Engineer: The target is an MPN domain-containing protein from Sphingomonas haloaromaticamans. Its sequence: MGEWPEVIEILAACREAMLAAASEEVREQPVLANWSSLTTYLQISMSSLTSEQFRALFLDCRNRLISDDMIWNGTLTTTHFNVRDIIVRSIDICAAAVIVAHNHPSGDATPSRADIIATRMLSQALSTVDVNLHDHVIVCRGQSYSLKGNGLM

The starting minibinder, our first parent: GDDDDDDDEEEEEEYAEEVEEEVEELAEVFAAFSPRAGREFQRRFRRFARRGGLRNRRALRSFMKRTVRSLISRRRFADRVAELLDERLERLR

Modelled complex:
Amino acid sequence: MGEWPEVIEILAACREAMLAAASEEVREQPVLANWSSLTTYLQISMSSLTSEQFRALFLDCRNRLISDDMIWNGTLTTTHFNVRDIIVRSIDICAAAVIVAHNHPSGDATPSRADIIATRMLSQALSTVDVNLHDHVIVCRGQSYSLKGNGLM
Amino acid sequence: GDDDDDDDEEEEEEYAEEVEEEVEELAEVFAAFSPRAGREFQRRFRRFARRGGLRNRRALRSFMKRTVRSLISRRRFADRVAELLDERLERLR
Repeated sequence: MGEWPEVIEILAACREAMLAAASEEVREQPVLANWSSLTTYLQISMSSLTSEQFRALFLDCRNRLISDDMIWNGTLTTTHFNVRDIIVRSIDICAAAVIVAHNHPSGDATPSRADIIATRMLSQALSTVDVNLHDHVIVCRGQSYSLKGNGLM
Repeated sequence: GDDDDDDDEEEEEEYAEEVEEEVEELAEVFAAFSPRAGREFQRRFRRFARRGGLRNRRALRSFMKRTVRSLISRRRFADRVAELLDERLERLR
């Protein structure tokens, strides 16, 4: 071991440092004023996943990130995220807004019809409890797609 | 004896394979951050390894910091990664 320093641990430390730096950067300012930091964070944490994962990013009234929750894992064949769980969580932590994000393992960040429909339903449901759905961001390797920025919500 | 020598060589090959897997994983993180950074990281790491650098913890630490600063064009972010890397490396022992 002394002749063979812990190469794997050093490489892992670098990967962890990159994720931690991205997480710090996205939390430094309101998310909408720091969009590139958000997309970097999502790219690092989600873009290379081999199955779909859905995240809810809960924001306070100043649009600062309170919590980043994994809310659904796409290894299940029929189930999307549960809107009720997002509402309950947003109330529990006093979130004023939410950004949802997920990855496309296919390498194409274009939203599906199901993505668009689910986003609109979630937006309507959250509005009943005065929580704004700011955006739905889809990531894949080297690409991100904002539903809000493309007029799809 | 001689069986111990053969076991050591097999362990080195298994460790090298595990290192390559970790290099590929880290390259994906660089690639998610910058389109070409992942491939460049792999190229530099392989060259560093061929020169015997993986047997020197201090050289490897320096290589990793230098590479982060070189391959991440966002200067403030790269500096922060290097700082966090130093902190994590200090905790490894």

Where is the site?

Analyst: Mostly on the target's helical N-terminal region, where Trp4, Leu11, Met18 and several alanines offer nonpolar surface beside charged residues such as Arg15. It extends to Ile44, Ser48 and Arg141. All structures and outcomes here are computed, and none is a measured affinity.

Engineer: The first round changes binder Glu12 to Trp and Arg76 to His. Glu12 grazes target Trp4, and Arg76 has no lasting contact. Is the variant predicted to bind worse?

Analyst: No, they're comparable, so the parent stays. Trp12 rests against target Trp4, apparently adding little, and His76 finds no partner.

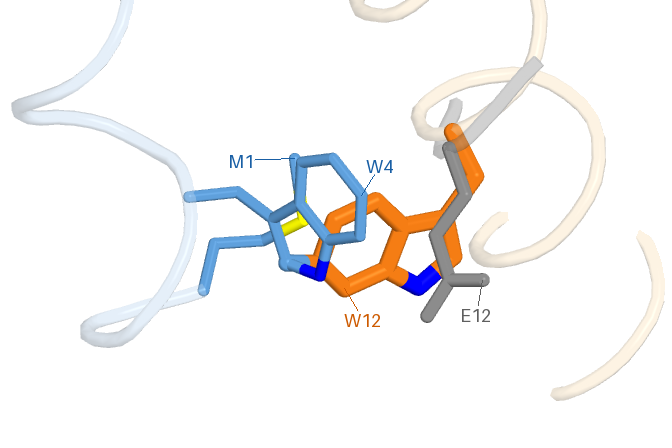
Glu12 to Trp near target Met1 and Trp4, with the old binder overlaid on the new pose, the old side chain gray, the new one orange and target residues blue. The close-ups each come from a single predicted structure, whose polar contacts are dashed; the discussion ignores those that don't recur across predictions.

Engineer: Characterise Leu26 to Ile with Phe77 to Met. Leu26, in binder helix 1, meets target Leu11, Cys14 and Arg15. Phe77, in helix 4, covers target Ala21, Ala22 and Glu25.

Analyst: Predicted binding is unchanged. Ile26 keeps only Leu11, and Met77 loses Ala22. Both remain sizeable and hydrophobic, which may suffice.

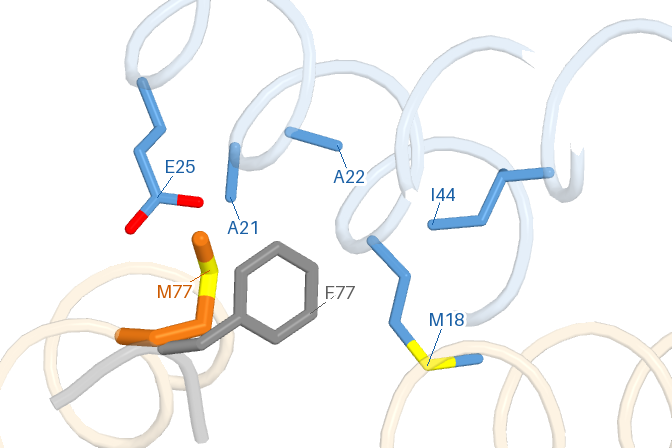
Phe77 to Met, with target Ala21, Ala22 and Glu25.

Engineer: How do Ile72 to Trp and Val81 to Ala affect the favourability of binding? Loop residue Ile72 skims target Met18, while Val81 contacts Ala17 and Met18.

Analyst: It goes down in the prediction. Trp72 leans on Met18, but Ala81 loses Ala17, and binder Leu26 loses target Leu11. The bulky ring may crowd the interface, or alanine may leave a gap.

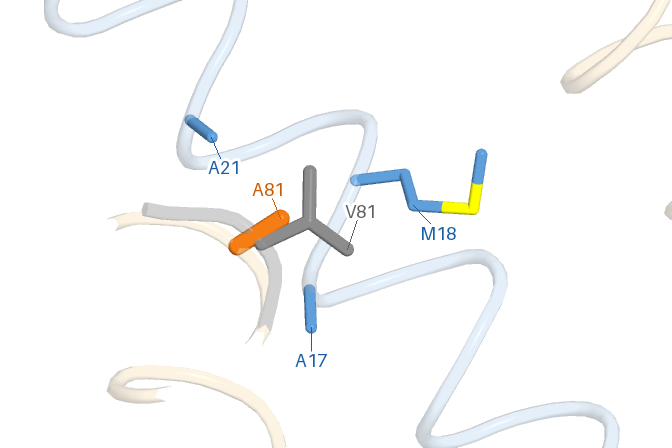
Val81 to Ala, with target Ala17, Met18 and Ala21.

Engineer: Explain what Glu25 to Ile and Arg88 to Trp do. Binder Glu25 forms a salt bridge with target Arg15. Arg88 forms one with target Glu16 and lies along Ala13 and Ala17.

Analyst: They leave modelled binding unchanged. Ile25 hardly reaches Arg15, and Trp88 keeps only Ala13. Both bridges seem dispensable, perhaps because water competes for those charges.

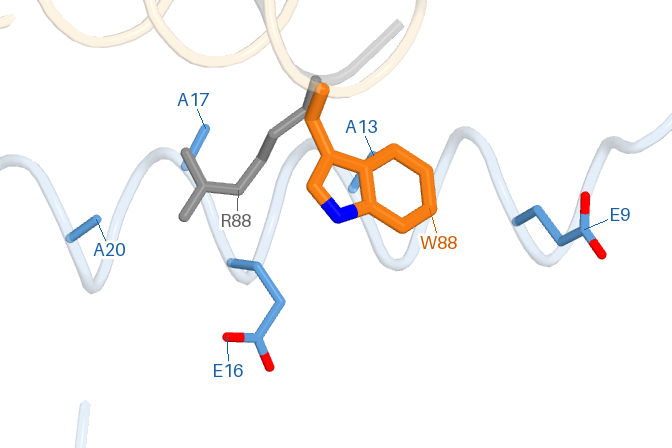
Arg88 to Trp, with target Ala13, Glu16 and Ala17.

Engineer: What would you expect from Glu25 to Gln and Phe77 to Leu, replacing target Arg15's partner and the ring over Ala21, Ala22 and Glu25?

Analyst: Expect roughly unchanged binding. Gln25 only brushes Arg15, and Leu77 retains just Ala21. An aromatic ring seems unnecessary there.

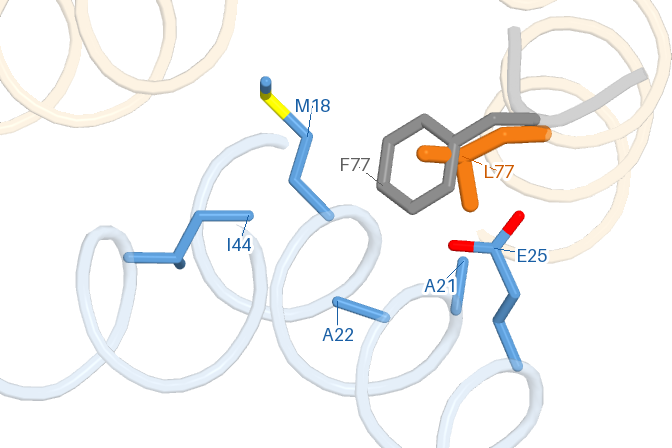
Phe77 to Leu, with target Ala21, Ala22 and Glu25.

Engineer: Ala32 lightly touches target Gln43 and Ile44, and Leu84 covers Ala17, Ala20 and Ala21. With Ala32 to Gly and Leu84 to Ile, is binding less or more avid?

Analyst: About equally avid, as modelled. Gly32 just brushes Gln43. Ile84 covers the same alanines, as suits a similarly sized hydrophobe.

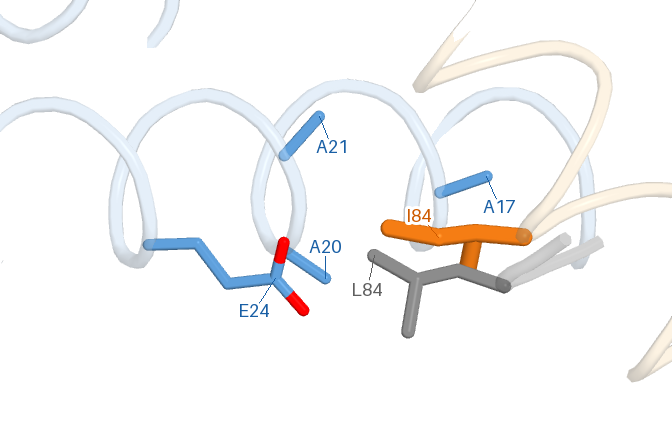
Leu84 to Ile, with target Ala17, Ala20 and Ala21.

Engineer: Now Glu25 to Lys and Arg80 to Tyr. The old residues pair with target Arg15 and Glu24, respectively. Is this worse than the parent?

Analyst: Yes, it is predicted worse. Tyr80 contacts Ala21 and hydrogen-bonds to Glu24, but Lys25 puts a positive charge beside Arg15. Since neutral residues at 25 are tolerated, repulsion is a likely cause, though tyrosine may contribute.

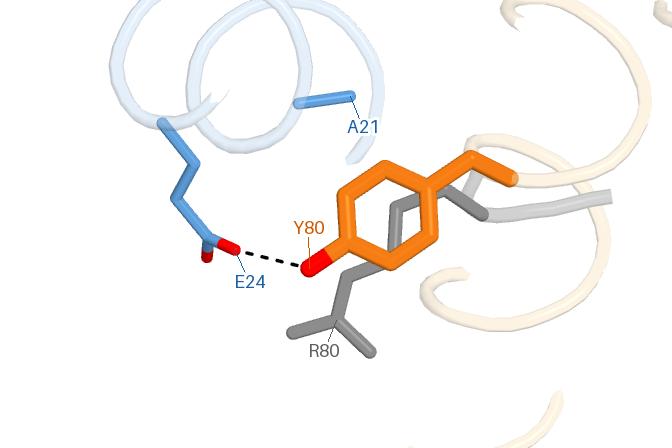
Arg80 to Tyr, with target Ala21 and Glu24.

Engineer: How would you describe Glu12 to Ile with Arg80 to Met? These replace the faint contact with target Trp4 and the bridge to target Glu24.

Analyst: Computed binding is unchanged. Ile12 has no stable contact, while Met80 lies against Ala21 and Glu24. Losing this bridge seems tolerable, which adds to the suspicion of Lys25.

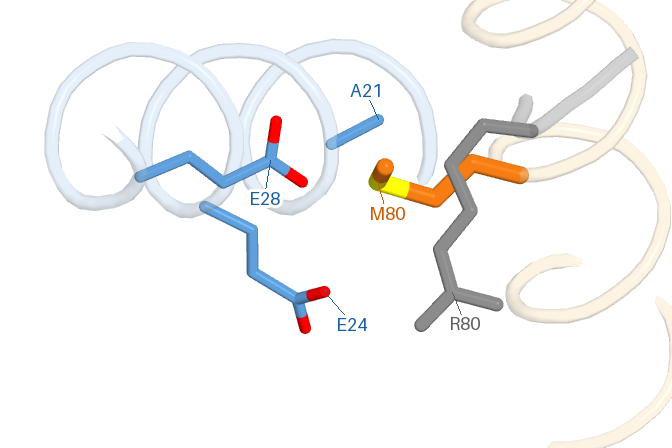
Arg80 to Met, with target Ala21, Glu24 and Glu28.

Engineer: What do Val81 to Leu and Arg88 to Met do to favourability? Val81 sits on target Ala17 and Met18, and Arg88 spans Ala13, Glu16 and Ala17.

Analyst: It is predicted to be unaffected. Leu81 also reaches Ala21, and Met88 touches Glu16 and Ala17 without a bridge. Binder Leu84 and Leu85 shift their contacts, so packing may simply be redistributed.

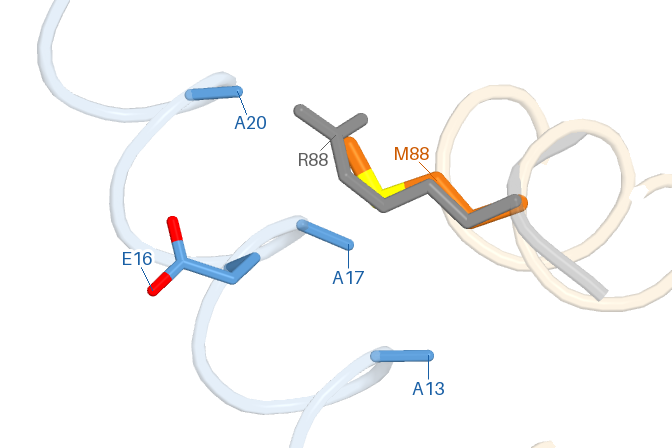
Arg88 to Met, with target Ala13, Glu16 and Ala17.

Engineer: Explain Glu22 to Asp with Ala32 to Gly. Glu22 lies across target Leu11 and Ala12 and pairs with Arg15, while Ala32 skims Gln43 and Ile44.

Analyst: They leave predicted binding where it is. The shorter Asp22 keeps only Leu11, and Gly32 grazes Gln43. This bridge also looks optional. The starting design is still the parent.

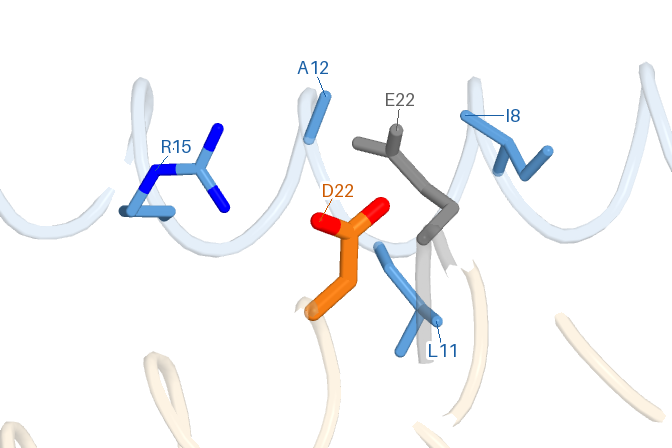
Glu22 to Asp, with target Leu11, Ala12 and Arg15.

Engineer: What should I expect from Val29 to Asn and Arg57 to Pro? Val29 contacts target Arg15, Met18 and Ile44. Arg57, in helix 3, touches target Pro5.

Analyst: Expect stronger binding, probably, and this becomes the parent. Asn29 keeps Met18 and Ile44, Pro57 meets target Glu3 and Glu6, and binder Val19 shifts from target Val7 to Trp4. Proline may stiffen the start of its helix, but the contacts offer no clear explanation, and neither mutation appears alone.

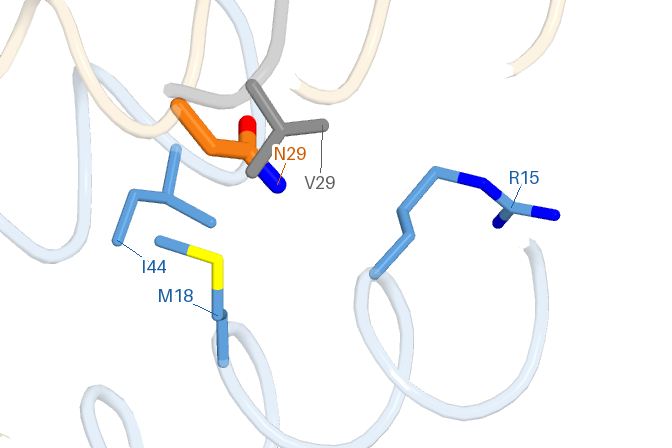
Val29 to Asn, with target Arg15, Met18 and Ile44.

Engineer: Next are Glu22 to Ile and Glu28 to His. Glu22 meets target Leu11, Ala12 and Arg15. Binder Glu28 touches Ser48 and pairs with Arg141. Less or more avid?

Analyst: More avid in the prediction, so both carry forward. Ile22 keeps Leu11 and Ala12 without the bridge, and a hydrophobe plausibly suits them better. His28 contacts Ser47, Ser48 and Arg141, while binder Glu24 takes over pairing with Arg141. Either mutation could be responsible.

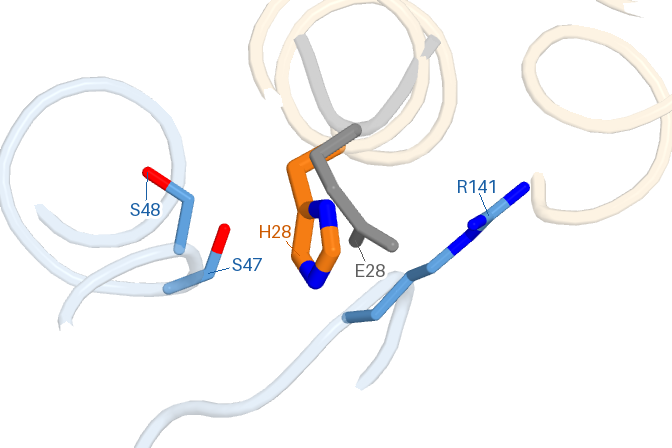
Glu28 to His, with target Ser47, Ser48 and Arg141.

Engineer: Is Pro35 to Glu with Arg93 to Ile worse than this parent? Pro35, in helix 2, touches target Gly142, and the terminal Arg93 pairs with target Glu9.

Analyst: No, they're comparable as computed. Glu35 forms a bridge to Arg141, and Ile93 has no lasting contact. The gain and loss may cancel, or both may be minor.

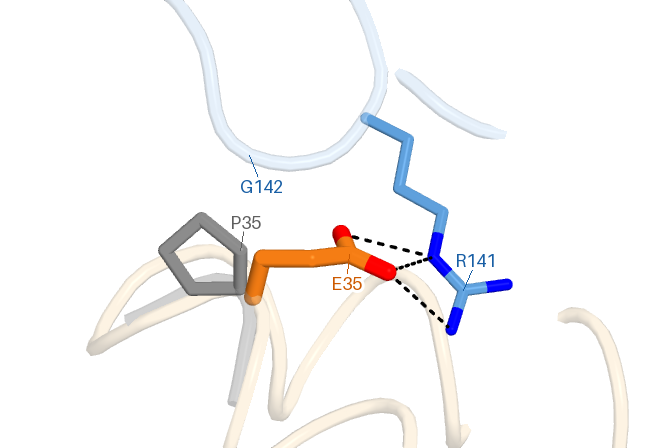
Pro35 to Glu, with target Arg141 and Gly142.

Engineer: Characterise Leu26 to Ala with Arg55 to Lys. Leu26 nestles among target Leu11, Cys14 and Arg15, and loop residue Arg55 grazes Glu3.

Analyst: Predicted binding is impaired. Lys55 still grazes Glu3, but Ala26 has no steady contact, and binder Val19 and Ile22 each lose some packing. Alanine is probably too small here, where isoleucine is tolerated.

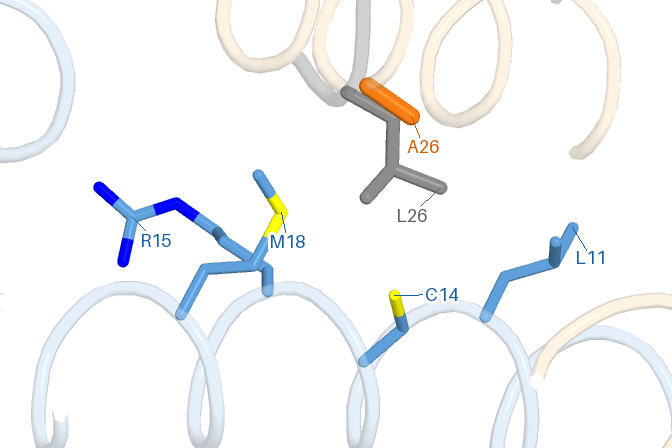
Leu26 to Ala, with target Leu11, Cys14, Arg15 and Met18.

Engineer: How is favourability affected by Glu11 to Arg and Arg76 to Tyr? Glu11 has no regular partner, and Arg76 now pairs with target Glu28.

Analyst: It is unaffected in the models. Arg11 reaches target Met1, and Tyr76 only skims Glu28. Both positions seem peripheral.

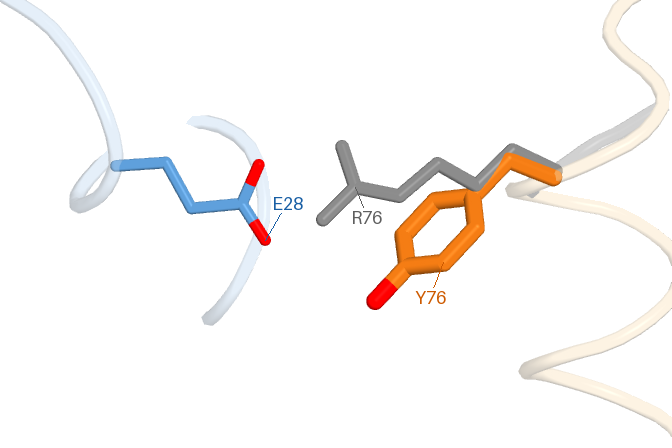
Arg76 to Tyr, with target Glu28.

Engineer: What do Ala16 to Phe and Pro35 to Tyr do? Ala16 brushes target Trp4, and Pro35 rests on Gly142.

Analyst: They leave expected binding unchanged. Phe16 still only brushes Trp4, and Tyr35 has no stable contact. Neither ring appears to find a surface to cover.

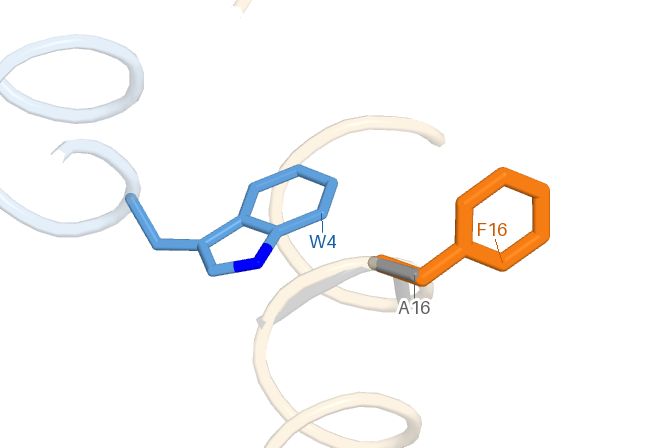
Ala16 to Phe, with target Trp4.

Engineer: What would you expect from Glu11 to Lys and Val19 to Ile? Glu11 is unpartnered, and Val19 meets target Trp4, Ile8 and Leu11.

Analyst: Expect much the same binding. Lys11 stays unpartnered. Ile19 adds target Val7, but valine may already fill that patch adequately.

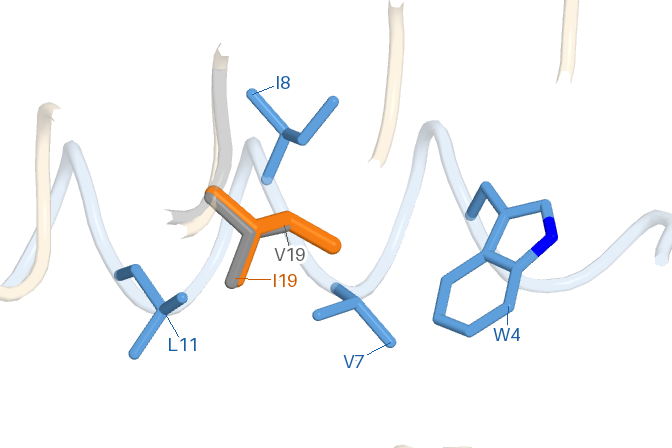
Val19 to Ile, with target Trp4, Val7, Ile8 and Leu11.

Engineer: Take Arg55 to Glu and Leu92 to Val. Arg55 skims target Glu3, and Leu92 touches Glu9. Less or more avid?

Analyst: Predicted to be equally avid. Glu55 grazes target Met1 and Glu3, and Val92 keeps Glu9. Tolerance of a charge reversal at 55 suggests that Ala26 explains the earlier loss.

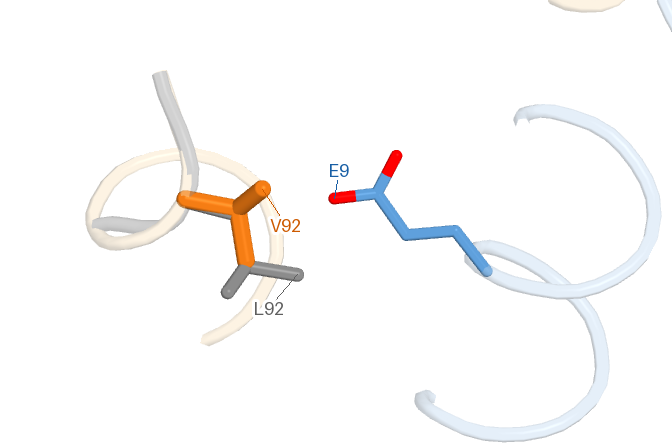
Leu92 to Val, with target Glu9.

Engineer: Which design is best overall, and what does this target want?

Analyst: The best carries Glu22 to Ile, Glu28 to His, Val29 to Asn and Arg57 to Pro. It is predicted to bind far better than the start, with a confidently modelled interface. Its sequence: GDDDDDDDEEEEEEYAEEVEEIVEELAHNFAAFSPRAGREFQRRFRRFARRGGLRNPRALRSFMKRTVRSLISRRRFADRVAELLDERLERLR

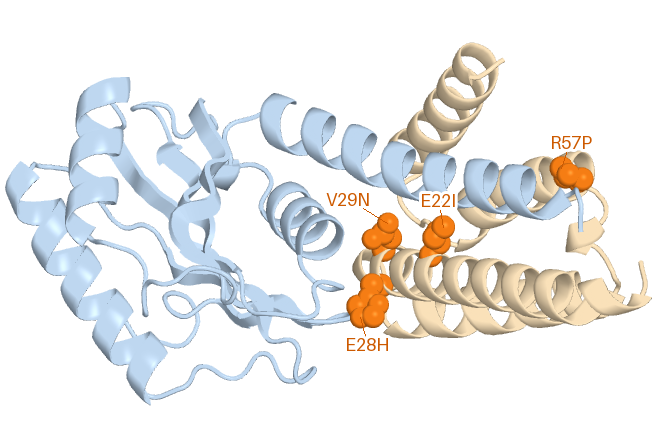
The final complex, with the target pale blue, the binder pale orange and the side chains that differ from the start as orange spheres.

Analyst: The predictions favor hydrophobic coverage of the target's N-terminal helical region. Binder Tyr15, Val19, Ile22 and Leu26 cover the stretch from target Trp4 to Arg15, supported by Leu60 and Met64. Binder Phe77, Val81 and Leu84 cover target Ala17, Met18 and Ala21, and tolerate similar hydrophobes. Asn29 with Pro57, and Ile22 with His28, are favored as pairs, with His28 fitting beside target Ser47, Ser48 and Arg141. Individual salt bridges and extra rings at the rim seem to matter little. Allowing for the paired mutations, the predictions argue against alanine at binder position 26, Trp72 combined with Ala81, and a positive charge at 25 facing target Arg15.